User: The target is an Arm DNA-binding domain-containing protein from Bacteroidales, possibly just one domain of it.

Target sequence: MKVLLYLKKSGLDKSGKAPIMGRITIGRSIAQFSCKLSCNPGLWNSRESRMDGKSREAVEINGRLENLLLSIQSTYQSLIAKGQSFDATDVKEQFQGSVQARCRLIERLGIYSSRRKKAISV

Starting binder: SNNLEGMSRKELEAALREAAEAYLKAEEEAAKDPDLTDEEVEDKGFEAFQKANQKIFDEVLKGVENDPKKKEKVIDEVNEVMLEKQVEVYDAQ

In silico complex, binder last:
């Protein structure tokens, strides 16, 4: 599994910040999500996937990005441990709000019986 | 770098750059519609990107579908170049 964090510079808001996006890749499977964070493009370090500087904003954003990457990695390891097949979409769905989606009674009843999970070699 | 089945490294890089550019182009066109939310615009971009990437995978995997080691190696190389070209396209904005 690979995760890319990148700035969508085409989506500048009124303050000149661009949204931080994430992409999960497993084999040929790709899933994309919003990190729900924004960064000034001049301060984004694409090689390090983080905001440059030591400002309060940079520390907070980089801390949230680190926690997000740890959460994605933890989700991936949980799916590996289940021993069933899964893809990048499965990691995204479980990472982003599986608790919220699973708390929605109608969706849980309808989705569970049709869900497929795959084991991916490590 | 080695040639992939049915596609040279240079051809692969060009195709994956085009896929990354298709993402941005699809978003630009979708953003002209005032009825689309930011999320719907993003979904249009990702849909175009996914479609282009899957066509590239279908092409490069034709010659290796029955060789698991070669298939995995080709997938890893395509994903590496895809990431590289996406970063180049986004940094050029």

Every structure and binding call here comes from prediction, not measurement.

The first round is Y23H+Q54E. The binder's Y23, on helix 1, hydrogen-bonds to target Q32, and its Q54, on helix 2, to target R28. How does binding shift, if at all?

Advisor: Predicted binding shifts sharply upward, and this becomes the template. H23 lies against target Y6 and hydrogen-bonds to target R23, while E54 forms a salt bridge with R28. Pairing opposite charges plausibly helps, though neither swap is isolated.

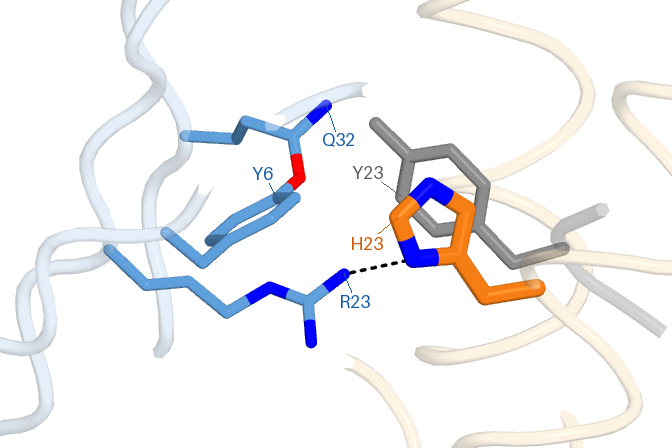
Y23H near target Y6, R23 and Q32, with the old side chain gray, the new one orange and target residues blue. These views use one predicted model apiece and draw its polar contacts as dashes; the discussion ignores those that don't recur across predictions.

User: E80, on the binder's helix 3, rests against target K2. Any binding benefit from E80T?

Advisor: No predicted benefit, no harm, so the template stays. The shorter threonine hardly reaches K2, suggesting that glutamate's contact contributes little.

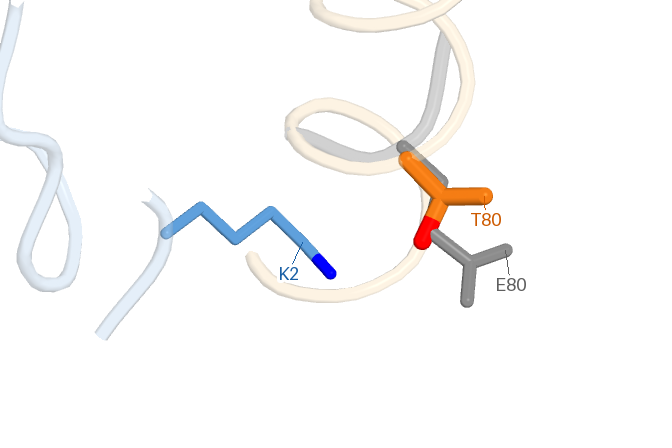
E80T beside target K2.

User: E42, on helix 2, touches target M21 and forms a salt bridge with target K8. Summarise the consequence of E42K.

Advisor: Greatly reduced binding is predicted, and the swap is dropped. The binder docks differently, with K42 hydrogen-bonding to the backbone of target E48. Lysine facing K8 probably turns attraction into repulsion.

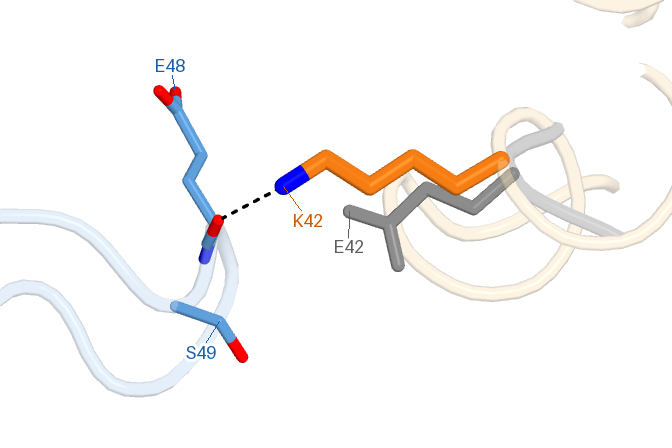
E42K near target E48 and S49, with the old binder laid onto the new pose.

User: Imagine E80Q+D91E. E80 touches target K2, while D91, on helix 3, hydrogen-bonds to target S46 and, through its backbone, to K9. How would affinity compare?

Advisor: Predicted affinity is lower than the template's, so neither is kept. Q80 hydrogen-bonds to K2, and E91 trades its hydrogen bonds for a salt bridge with target R47. The trade may be unfavorable, but either swap could be responsible.

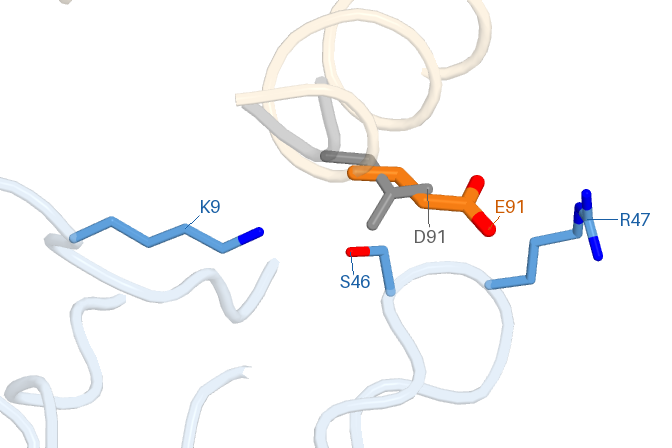
D91E with target K9, S46 and R47.

User: On helix 3, N79 touches target K2 and hydrogen-bonds to the G27 backbone, and M82 meets target I30. The binder's terminal Q93 contacts target K9 and the L7 backbone. True or false: N79S+M82Q+Q93M binds less well than the template.

Advisor: True, it is predicted to bind less well and is set aside. S79 keeps the G27 bond but loses K2, Q82 only grazes T25 and I30, and M93 keeps K9 but loses L7. Thinner packing may contribute, with no single swap clearly at fault.

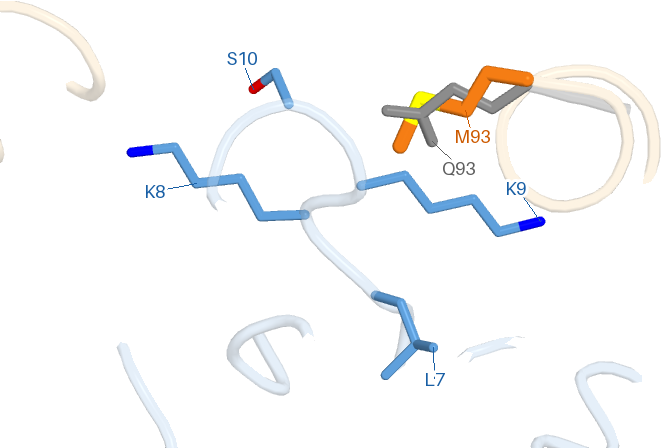
Q93M alongside target L7, K8, K9 and S10.

User: F57, on helix 2, lies against target R28. Tell me whether F57Y leaves binding better or worse.

Advisor: Better, by prediction, and it joins the template. Y57 still lies against R28. Aromatic rings suit arginine's flat, charged end, and a hydroxyl may suit these polar surroundings, but no new contact explains the gain.

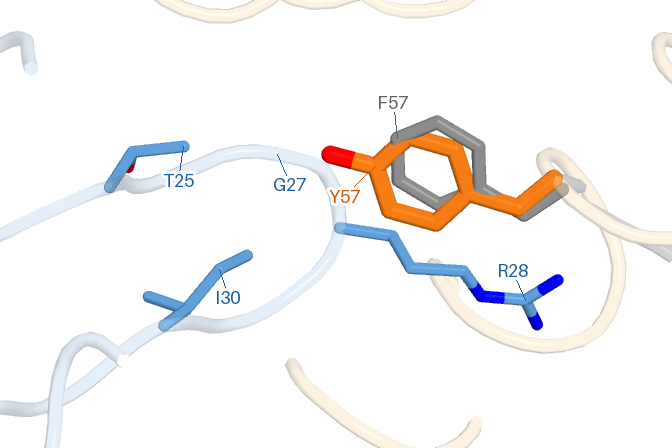
F57Y near target T25, G27, R28 and I30.

User: In this template, H23 contacts target Y6 and R23, E80 forms a salt bridge with target K2, and L83, on helix 3, touches target L4. How does binding shift with H23Y+E80T+L83V?

Advisor: It shifts upward in the prediction, and all three carry forward. Binder Y23 hydrogen-bonds to Y6 and rests against target R23, T80 hydrogen-bonds to K2, and V83 also meets K2. Binder E27 regains a salt bridge with target K8 that it had in the starting design. E80T alone was neutral earlier, so the other swaps or the combination probably matter.

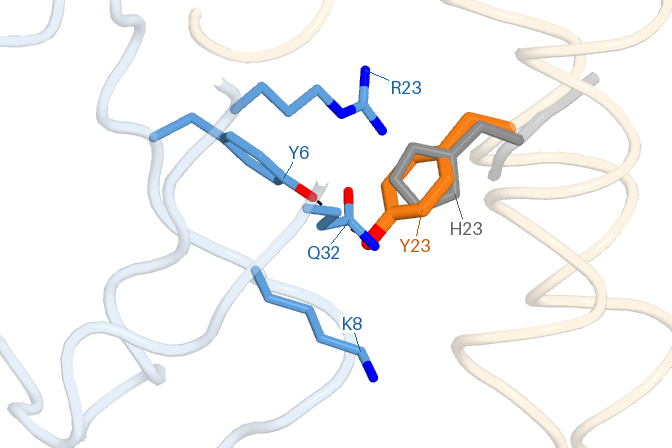
H23Y among target Y6, K8, R23 and Q32.

User: On helix 2, F49 covers target R23 and I30, and D58 forms a salt bridge with target R28. Binder V83 touches K2. Any benefit from F49L+D58A+V83P?

Advisor: None. It's a predicted liability and is discarded. L49 keeps both partners, A58 gives up the salt bridge, and P83 meets target L4. The missing charge could hurt, as could proline, which tends to disrupt helices.

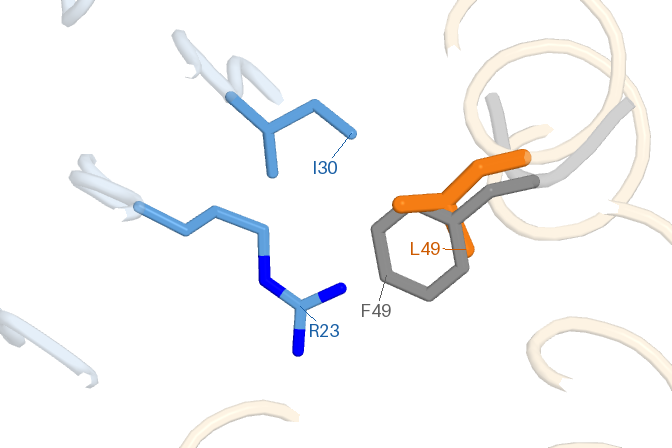
F49L beside target R23 and I30.

User: F46, on helix 2, sits against target R23, I30, A31 and Q32, while D76, on helix 3, just brushes target K2. Summarise the consequence of F46Y+D76S.

Advisor: Much weaker predicted binding, so the template stands. Y46 hydrogen-bonds to the I30 backbone and touches Q32, but loses R23 and A31. S76 has no lasting contact, and binder Y23 leaves target Y6. The hydroxyl may displace a snugly seated ring, although D76S could contribute.

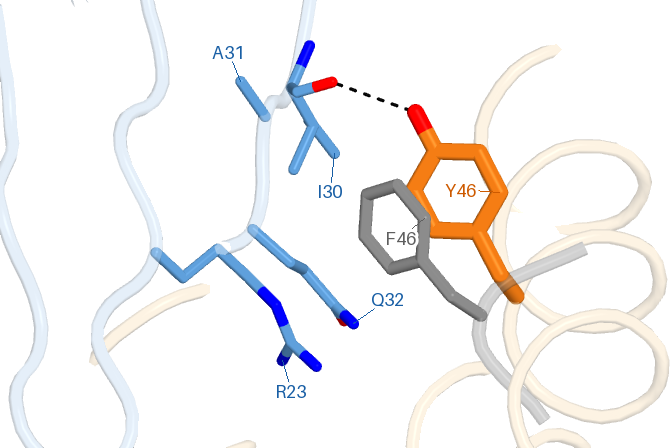
F46Y with target R23, I30, A31 and Q32.

User: Imagine E27N+N53W+V87L. E27, on helix 1, pairs with target K8 and hydrogen-bonds to S10. N53, on helix 2, touches target I30, and V87, on helix 3, meets target S46 and R47. How would affinity compare?

Advisor: Modelled affinity is far lower, and none is kept. N27 scarcely reaches K8, W53 keeps I30 and hydrogen-bonds to the target's R28 backbone, and L87 moves to target L4. The lost salt bridge and added bulk are both plausible causes.

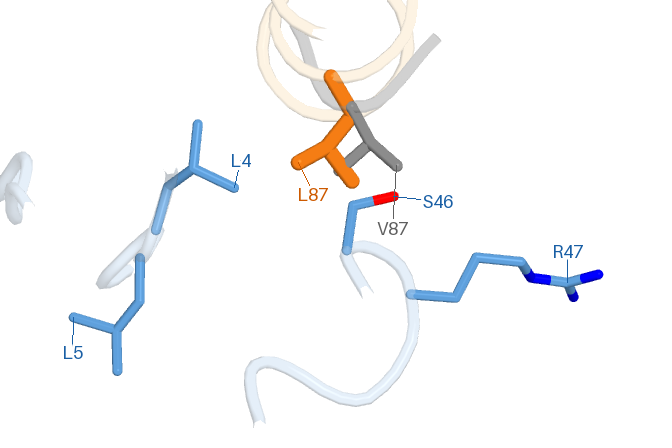
V87L near target L4, L5, S46 and R47.

User: Binder T80 hydrogen-bonds to target K2. True or false: T80W binds less well than the template.

Advisor: False; it is predicted to bind about as well, and T80 stays. W80 lies against K2, and binder D76 gains a salt bridge to that lysine. This position apparently has room for bulk without rewarding it.

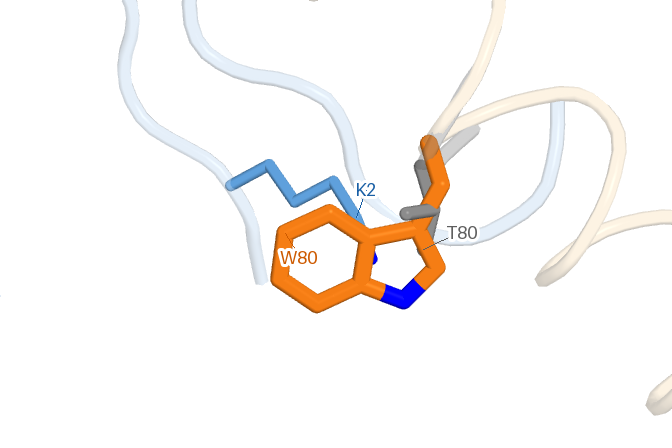
T80W beside target K2.

User: Binder E42 now pairs with target K8, touches M21 and hydrogen-bonds to Q32. Does E42D leave binding better or worse?

Advisor: Neither; predicted binding looks about equal, and E42 remains. D42 loses M21 but keeps the salt bridge and hydrogen bond. Set beside E42K, this suggests that charge matters more than length here.

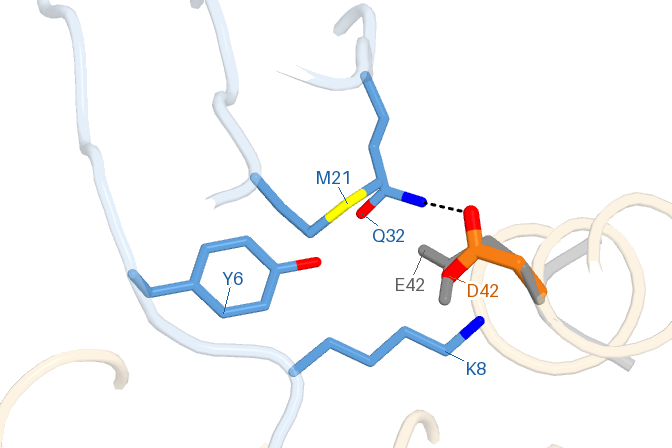
E42D among target Y6, K8, M21 and Q32.

User: Binder F49 covers target R23 and I30, and D91 hydrogen-bonds to target K9 and S46. How does binding shift with F49I+D91E?

Advisor: It doesn't shift appreciably in the prediction, so the template holds. I49 only skims its partners. E91 loses the S46 hydrogen bond, keeps the one to K9 and gains a salt bridge with target R47. Both swaps may be tolerated, or their effects may cancel.

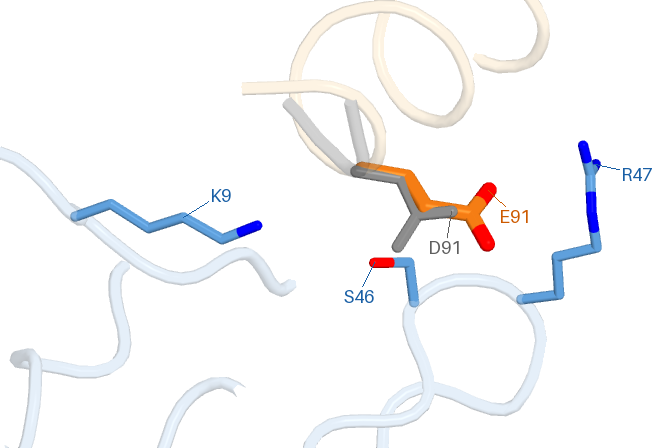
D91E near target K9, S46 and R47.

User: Binder V87 rests against target S46 and R47. Any benefit from V87F?

Advisor: None. It's a large predicted liability and is dropped. F87 touches target L4 and S46 but loses R47. Farther away, binder Y23 leaves target Y6 and E42 leaves target M21. The ring probably nudges the whole binder out of place, which would also fit the earlier round containing V87L.

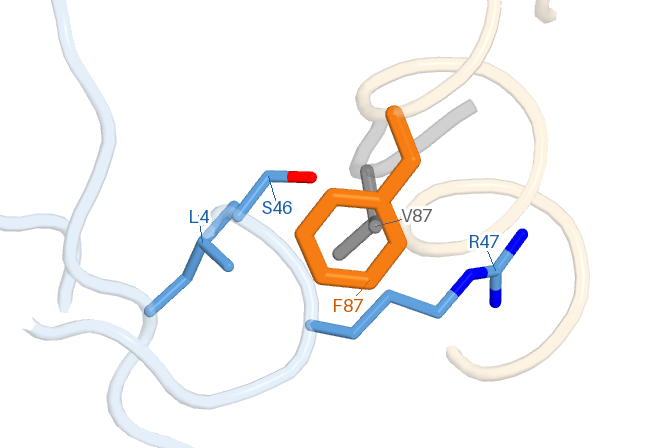
V87F with target L4, S46 and R47.

User: Binder Y23 contacts target Y6 and R23, D38 on helix 2 grazes target K8, and E54 pairs with target R28. Summarise the consequence of Y23R+D38Y+E54R.

Advisor: Predicted binding is greatly reduced, and the variant is set aside. It has no reliable docking position, so new contacts can't be read. Adding arginines opposite target arginines while removing acids likely causes repulsion.

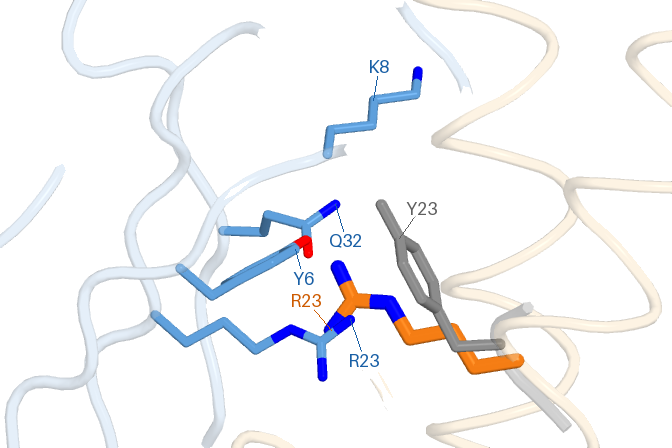
Y23R near target Y6, K8, R23 and Q32, with the variant laid onto the earlier design's pose.

User: Imagine T80A+D91E, where T80 hydrogen-bonds to target K2, and D91 to target K9 and S46. How would affinity compare?

Advisor: Expected affinity is far lower, so neither is kept. A80 has no stable contact, and E91 holds S46 but neither bonds to K9 nor pairs with R47. Since D91E was tolerated alongside F49I, suspicion falls on alanine or the combination, though other changes at position 80 alone were neutral.

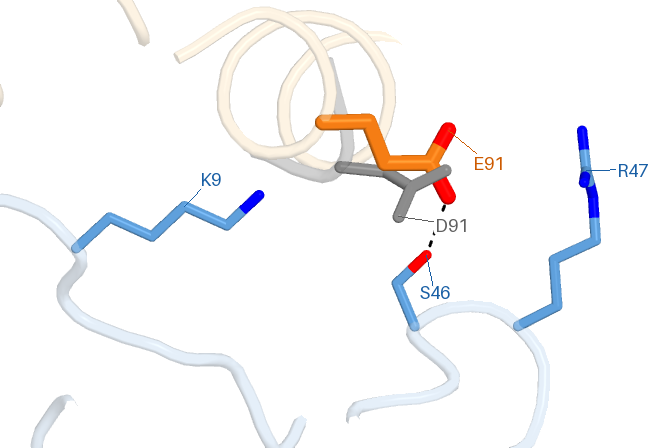
D91E alongside target K9, S46 and R47.

User: Binder E42 contacts target K8, M21 and Q32. N79 touches target K2 and T25 and hydrogen-bonds to the G27 backbone. True or false: E42D+N79Q binds less well than the template.

Advisor: True, far less well by prediction, and it is discarded. D42 keeps only K8. Q79 retains asparagine's contacts and also rests on G27, while binder V83 loses K2. E42D alone was neutral, which points toward N79Q. Its extra length may crowd the site, though the contacts hardly explain so large a drop.

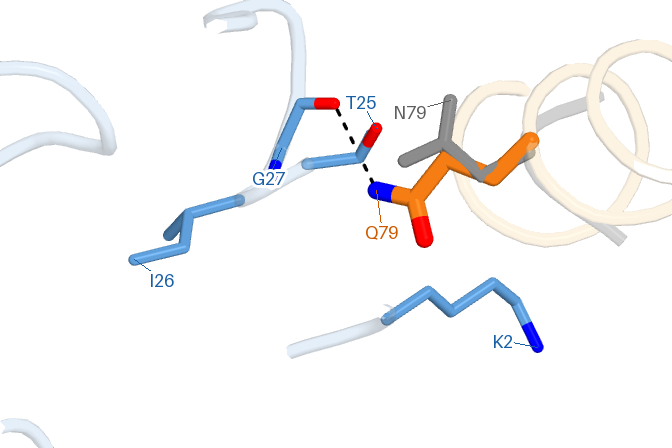
N79Q near target K2, T25, I26 and G27.

User: Binder F49 covers target R23 and I30, D76 brushes target K2, and N79 meets target K2, T25 and G27. Does F49D+D76W+N79Y leave binding better or worse?

Advisor: Much worse in the prediction, so the template stays. The model can't place this binder with any certainty. A charge beside hydrophobic I30 and large rings near K2 could each interfere.

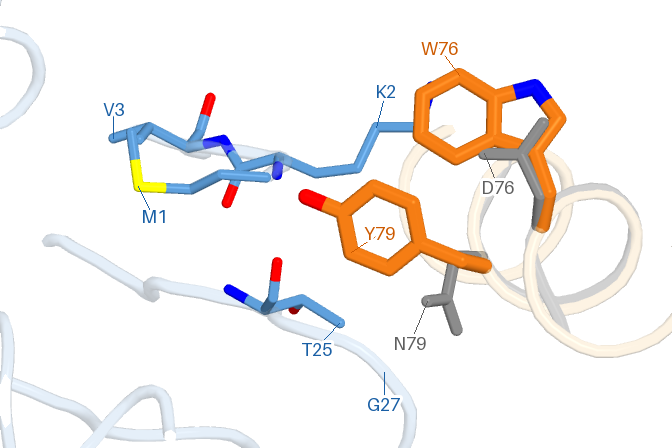
N79Y and D76W near target M1, K2, V3, T25 and G27, with the variant laid onto the earlier design's pose.

User: Which design is best overall, and what does this target want?

Advisor: The template from round seven, predicted to bind far better than the start. It carries Q54E+F57Y+E80T+L83V, with position 23 back at tyrosine.

Final sequence: SNNLEGMSRKELEAALREAAEAYLKAEEEAAKDPDLTDEEVEDKGFEAFQKANEKIYDEVLKGVENDPKKKEKVIDEVNTVMVEKQVEVYDAQ

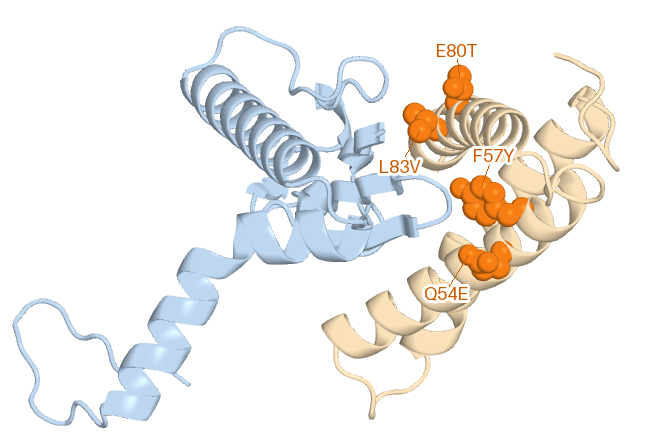
The whole final complex, with the target pale blue, the binder pale orange and side chains that differ from the start as orange spheres.

The predictions favor acids facing the target's basic residues: binder E27 and either acid at 42 for K8, and E54 and D58 for R28, with Y57 lying alongside. They favor binder Y23 against target Y6 and R23, and F46, a hydrophobic residue at 49 and M82 around target I30. On helix 3, they favor compact side chains: N79 at the target's G27 backbone, V87 by S46 and R47, and D91 by K9 and S46. Position 80 accepts varied residues that can reach target K2.

The clearest things to avoid are a positive charge at binder position 42 and a bulky ring at 87. On evidence from combined swaps, the predictions also discourage arginines at 23 and 54, tyrosine at 46, larger residues at 79, alanine at 80 and proline within helix 3.